The target is hypoxanthine phosphoribosyltransferase from Bacteroidales, possibly shown as a single domain.

Target sequence: MDKKVTVNGLTFVPFITEAQIAERVRELACKLRKDLEGKNPVFLCVLNGAFIFAADLFREIGINDAPINFIRYSSYQGTASTGNVKQLMGLTEPIEGKDIVIIEDIVDTGLTAKHMIEDLKAKNPASVTFVTLLHKPASTQTGFKPDYVAFSIDPKFIIGYGLDLDGKVRNLKDIYVVEDK

Starting minibinder sequence: GYYRLEDLLRMTASEVLKLYFEAKRRGDVEFMELIAEIFRRRREGSNRNMARYIEAYLEKMRRQQ

Predicted complex (target, then binder):
Amino acid sequence: MDKKVTVNGLTFVPFITEAQIAERVRELACKLRKDLEGKNPVFLCVLNGAFIFAADLFREIGINDAPINFIRYSSYQGTASTGNVKQLMGLTEPIEGKDIVIIEDIVDTGLTAKHMIEDLKAKNPASVTFVTLLHKPASTQTGFKPDYVAFSIDPKFIIGYGLDLDGKVRNLKDIYVVEDK
Amino acid sequence: GYYRLEDLLRMTASEVLKLYFEAKRRGDVEFMELIAEIFRRRREGSNRNMARYIEAYLEKMRRQQ
């Protein structure tokens, strides 16, 4: 656990351990299981970074009848990329009248989260719950608050447990932070 | 090193992050702001993290003056 990891010449040090993550996932799963009792949940994992957190949380919650979809917004490259129309991809489950549970890796400003919740609400679900592995409250610009947060952290560049650098190291069991040298 | 915008846009996240740490060591606030903007424009995958990391540091610097 105490070993540094080097990726493309950058050094990362352990920040949140596998054991800490597992304990927190169990706590969140217990709370979510109780709060979803008697409801019709549909889980939505926001790709790519949340895929490990979502897999662990979904399995720990243990609602066998609940479907899960893997979603993302499309984006286009070029001069229109900052202003282009983004489409929600991967949503195949009917969500009207369902209790939607969004699972995200990071909430920083809250702008993306707010936009996603608005899009989903337009489809008339019974409720929308937002769960995130990481929240950076100091970065939040909108007053948006996730409903469930595994860890609240200061702004840091982090990798592991689904979070990548150049598409790599998502498989690390711990969360690491960049060493500023 | 001088880098043009088009050069930075072609670099990987790890390459640009290395430039950020170099800029930070010499106190080049203007270049750090450019790097944050580069990451902000990429707004997908790993890059979502980077802009806010840099912006938080710059905000802290402005408050301390």

Every structure and every binding outcome described here is computed by a model; none has been measured.

The first variant is S46Q, in helix 4 of the binder. It is predicted to stabilize the complex, so Q46 joins the baseline. In the starting design, S46 makes only slight contact with the target's F157 and D164. Q46 packs against F157 and L163, and its side chain hydrogen-bonds to the backbone of I158 and D164, while its own backbone also bonds to D164. A likely reason is that glutamine is longer than serine and still polar, so it can pack and hydrogen-bond at once.

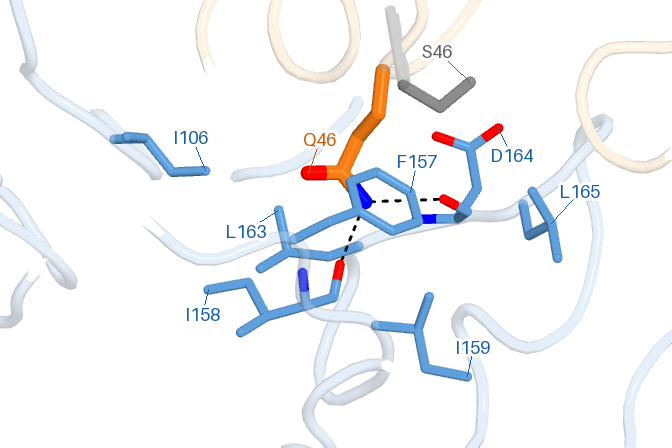
S46Q in close-up, with the old side chain in gray, the new one in orange, and target residues including F157, I158, L163 and D164 in blue. These views use one predicted model apiece and draw its polar contacts as dashes; the text counts only contacts that most of the models share.

Next comes T12L, in the loop just before helix 2. The change is predicted to be beneficial, and L12 is carried forward. T12 hardly meets the target's D166, whereas L12 packs against it, and the neighboring binder residue S14 now packs on L165. Leucine's larger side chain probably offers more contact surface, though an acidic partner is not an obvious match for a nonpolar residue, so the contacts explain the gain only in part.

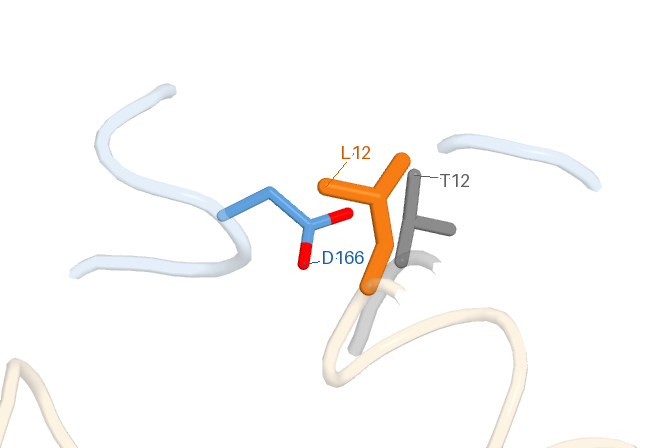
T12L beside the target's D166.

K18L alters a helix 2 residue that lies over the start of the target chain. By the model it is about as likely to bind as the baseline, which stays as it was. K18 hydrogen-bonds through its side chain to the backbone of N8 and packs on G9 and L10. L18 keeps only the packing on L10. Perhaps a better nonpolar match to L10 makes up for the lost hydrogen bond.

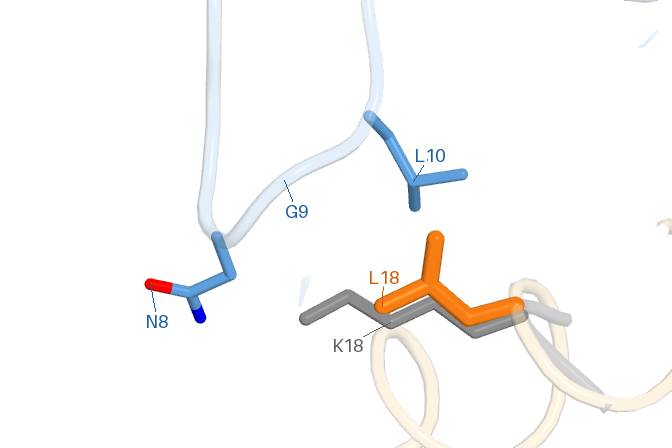
K18L near the target's N8, G9 and L10.

In helix 4, R52E swaps a positive side chain for a negative one. This variant is predicted to destabilize the complex, and R52 is kept. R52 packs on the target's D108 and T109 and forms a salt bridge with D108. E52 still packs on D108, but now sets like charge beside it. The binder's R48 picks up a salt bridge with D108, which does not appear to compensate. Charge repulsion is the simplest explanation.

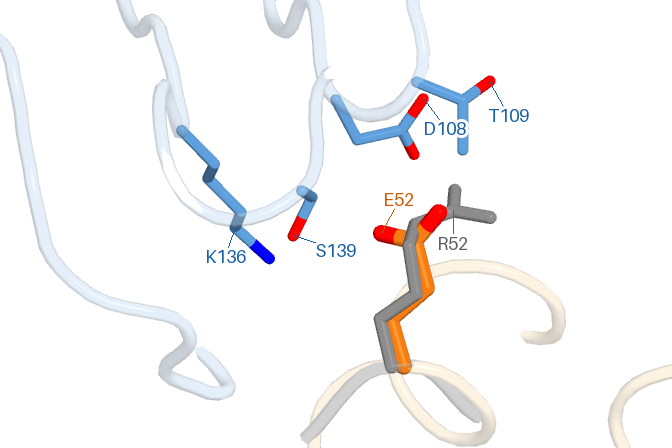
R52E near the target's D108, T109, K136 and S139.

S14T adds one methyl group to a residue near the start of helix 2. It is less likely to bind than the baseline, by the model, and is not adopted. S14 hydrogen-bonds to the target's N8 and D166, packs on N8 and L165, and makes a backbone hydrogen bond to D166. T14 keeps all of these and adds packing on L10, while the binder's L17 loses its packing on F157. That loss may matter, but the contacts at position 14 itself do not explain the result.

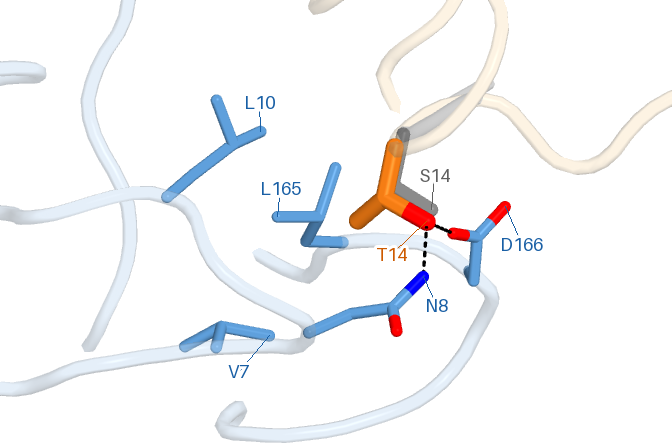
S14T near the target's N8, L10, L165 and D166.

The next variant returns to position 46 with Q46T. It is predicted to be deleterious, so Q46 remains. T46 hydrogen-bonds to the target's D164 but loses the packing on F157 and L163 and the bond to the backbone of I158. Elsewhere, the binder's N49 gains packing on I106, and E44 comes close to D164, which shares its negative charge. Threonine is polar but short, and probably cannot cover the ground glutamine does.

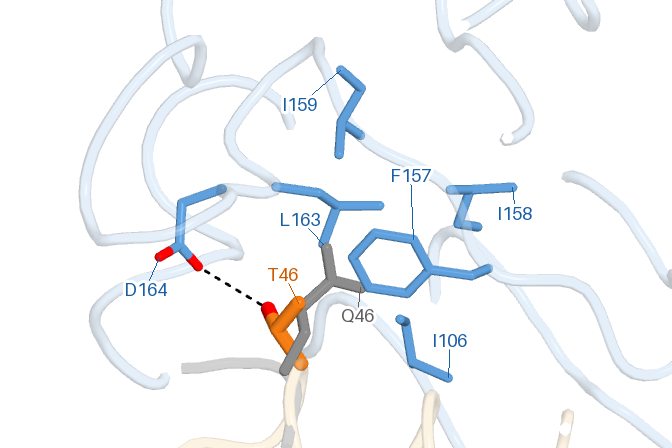
Q46T near the target's F157, I158, L163 and D164.

A56M enlarges a small residue in the later part of helix 4. The model predicts a neutral effect, and the baseline is unchanged. A56 packs on the target's P155; M56 packs on K136 instead, and the whole modelled placement of the binder shifts. A13 and F39 gain packing on F157, but S14 loses its contacts with N8, Q46 loses its hydrogen bond to the backbone of I158, and E44 moves near the like-charged D105. The gains and losses may roughly cancel.

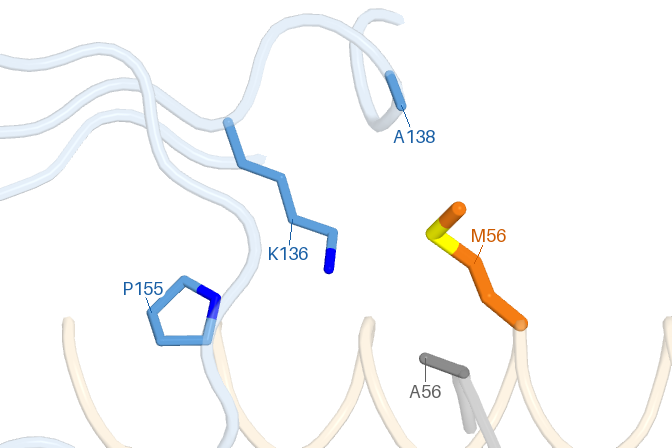
A56M near the target's K136, A138 and P155.

With Q46D, position 46 takes a shorter, negatively charged side chain. It is predicted to be strongly destabilizing, and Q46 stays. Every listed contact of Q46 with F157, I158, L163 and D164 disappears, leaving D46 with its negative charge close to the target's D164. S14 also loses its packing on N8. Repulsion between the two acids likely adds to the cost of the missing contacts.

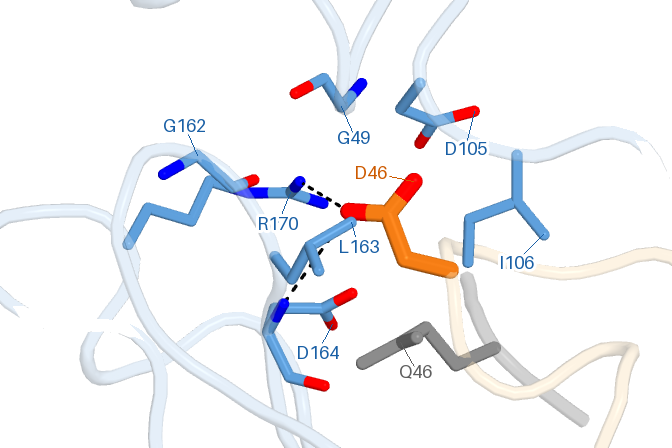
Q46D near the target's D105, I106, L163, D164 and R170.

F21W exchanges one aromatic residue of helix 2 for a larger one. The change is predicted to be harmful, and F21 is retained. F21 packs on the target's L10, V178 and D180. W21 keeps L10 and V178 but trades D180 for K181. N49 gains hydrogen bonds to K136 and to the backbone of K156, while S14 loses both its hydrogen bond to N8 and its packing there. Tryptophan's extra bulk may fit this site less well.

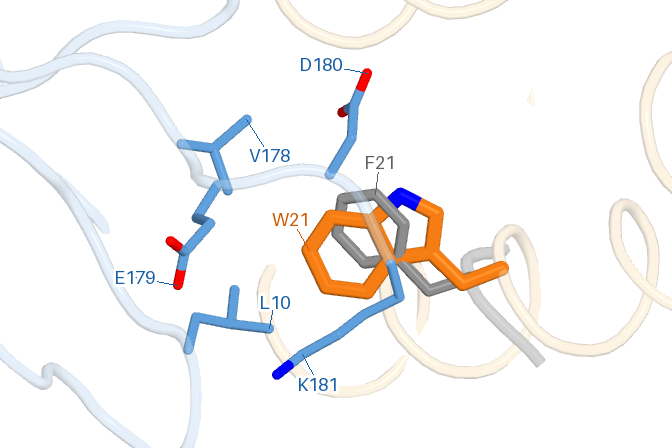
F21W near the target's L10, V178, D180 and K181.

A13V adds bulk near the start of helix 2. The variant is predicted to bind less well than the baseline, which keeps A13. The backbone hydrogen bond from position 13 to the target's D166 survives, and V13 gains packing on F157 and L165. In exchange, S14 loses its contacts with N8, and Q46 no longer packs on L163. The larger side chain may be disturbing its neighbors, so that local gains cost more than they bring.

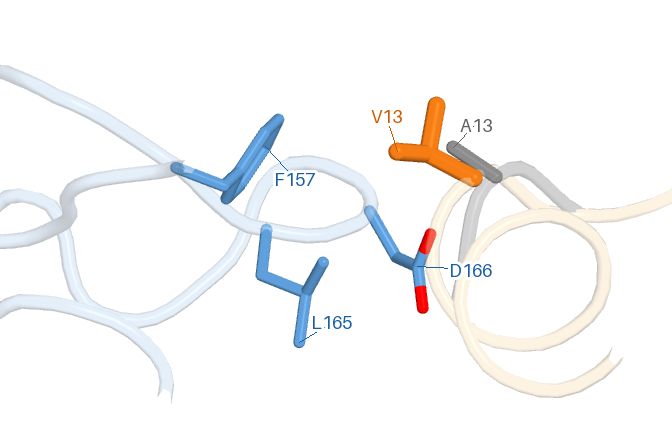
A13V near the target's F157, L165 and D166.

S14A removes the hydroxyl group at position 14. The model predicts it to be harmless: no better, no worse, and not carried forward. A14 gives up the side-chain hydrogen bonds to the target's N8 and D166 but keeps the packing on N8 and L165 and the backbone hydrogen bond to D166. This suggests that the serine's side-chain hydrogen bonds add little to the predicted binding.

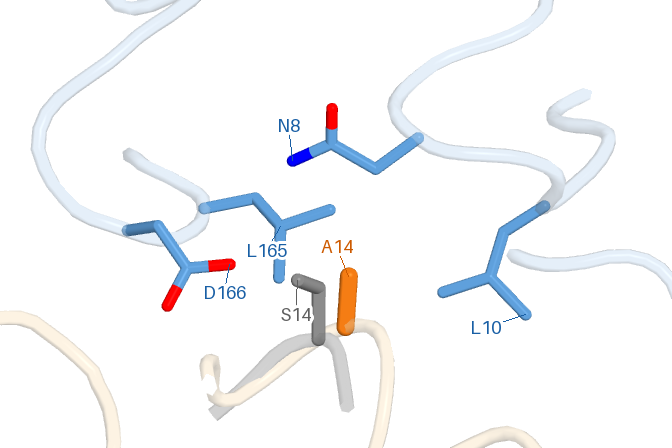
S14A near the target's N8, L10, L165 and D166.

S14E puts a long, negative side chain at the same position. It is predicted to destabilize the complex, and S14 stays in place. E14 keeps the hydrogen bond to N8, the packing on N8 and L165, and the backbone bond to D166. It also gains a salt bridge with the target's K168, but its charge now lies close to D166. Repulsion there probably outweighs the new salt bridge.

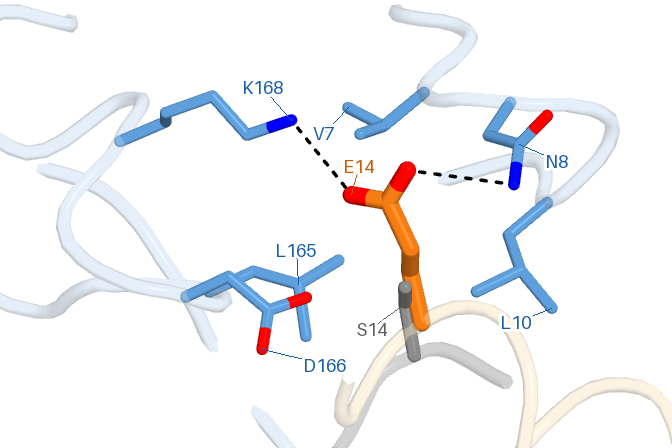
S14E near the target's N8, L165, D166 and K168.

Q46L keeps much of glutamine's size but removes its polarity. By the model this variant is far less likely to bind, and Q46 is kept. L46 barely reaches the target's F157 and D164, and the hydrogen bonds to I158 and D164 are gone; N49 gains packing on I106. Leucine's side chain cannot hydrogen-bond, which probably accounts for much of the loss.

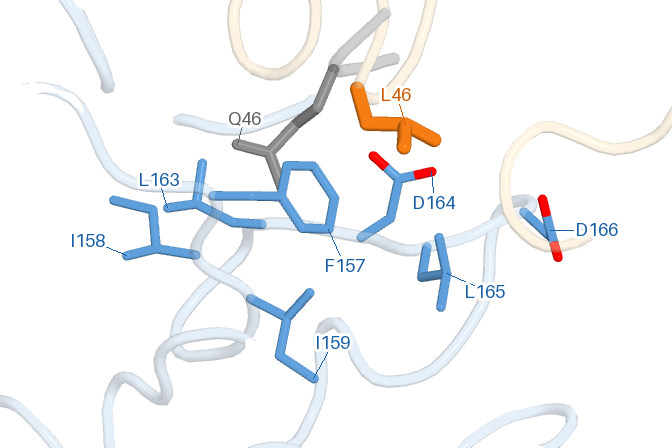
Q46L near the target's F157, I158, L163 and D164.

R43D reverses the charge of a loop residue ahead of helix 4. The predicted outcome is neutral, and the baseline stands. R43 sits near the target's K86, which is also positive. D43 instead forms a salt bridge with K86 and a hydrogen bond to S75, and Q46 gains packing on D164. On charge alone this looks like an improvement, so this spot may simply count for little.

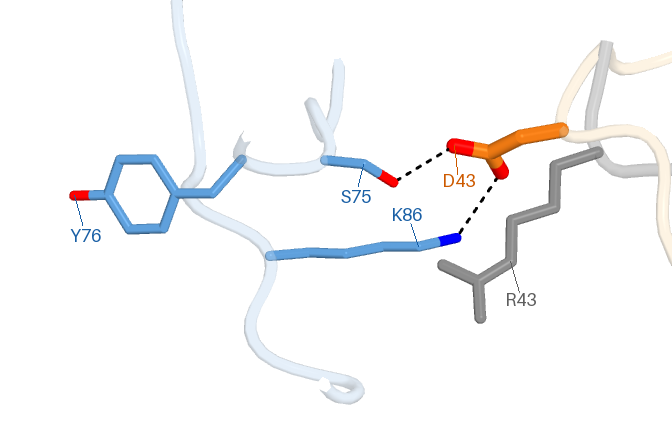
R43D near the target's S75, Y76 and K86.

A13S makes a small, polar substitution in helix 2. It is predicted to be deleterious, and A13 remains. S13 keeps the backbone hydrogen bond to the target's D166, and no other contact changes. The contacts therefore do not explain the result.

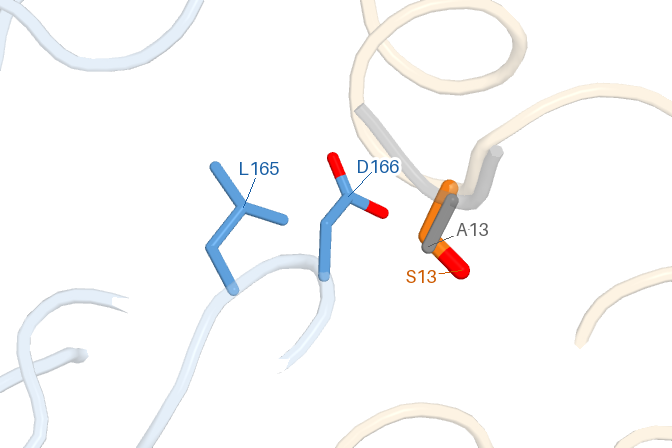
A13S near the target's L165 and D166.

A13D places a negative charge at that position. The model expects weaker binding, and the change is dropped. D13 keeps the backbone hydrogen bond to D166 and packs on F157, but its charge lies near that of D166. Q46 gains packing on I158, N49 on K136 and Y53 on P155, while S14 loses its contacts with N8 and Q46 its packing on L163. Repulsion from D166 is a likely contributor.

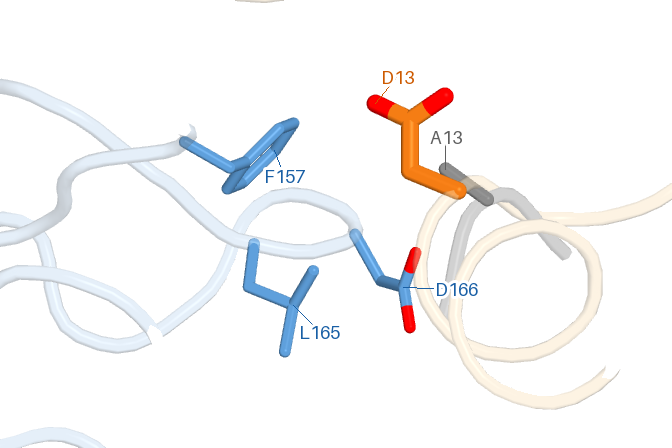
A13D near the target's F157, L165 and D166.

N49M replaces a polar residue of helix 4 with a long, nonpolar one. It is predicted to be beneficial, and M49 enters the baseline. N49 only grazes the target's I106, D108 and K136, whereas M49 packs on I106, K136, I153 and P155. A13 and F39 also gain packing on F157. On the other side, S14 loses its contacts with N8, Q46 loses its bond to the backbone of I158, and E44 nears D105. Methionine's nonpolar length probably suits this largely nonpolar patch.

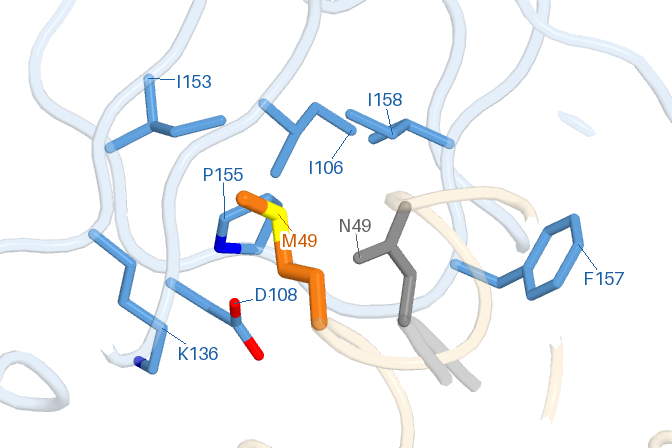
N49M near the target's I106, K136, I153 and P155.

The best design overall is this last one, which combines S46Q, T12L and N49M and is predicted to bind far better than the starting design.

Final binder sequence: GYYRLEDLLRMLASEVLKLYFEAKRRGDVEFMELIAEIFRRRREGQNRMMARYIEAYLEKMRRQQ

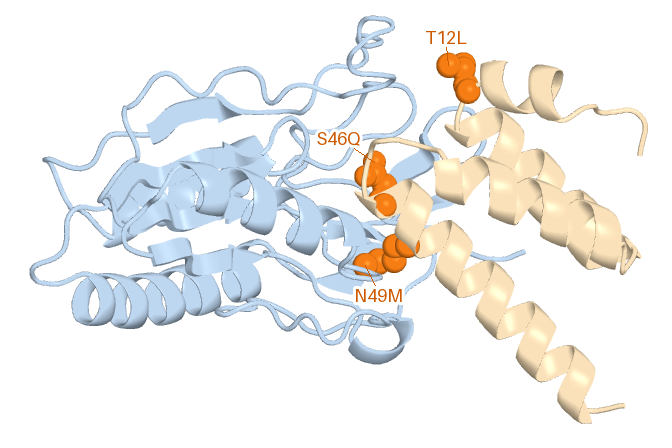
The whole final complex, with the target in pale blue, the binder in pale orange, and the side chains that differ from the start as orange spheres.

Taken together, the predictions favor a binder that presents two helices, 2 and 4, to a surface mixing nonpolar patches with acidic residues. Position 46 is the most demanding: it favors a side chain both long and polar, since serine, threonine, aspartate and leucine all fare worse than glutamine beside F157, L163 and D164. Position 49 favors a long nonpolar side chain against I106, I153 and P155, and position 12 favors leucine over threonine, for less obvious reasons. Position 13 favors alanine over valine, serine or aspartate. Position 14 accepts serine or alanine, but not threonine or glutamate. Phenylalanine is preferred to tryptophan at position 21, against L10 and V178, and arginine to glutamate at position 52, near D108. Positions 18, 43 and 56 tolerate the single changes tried. Above all, the predictions advise against placing negative charge near D108, D164 or D166, and against assuming that an added contact means better binding.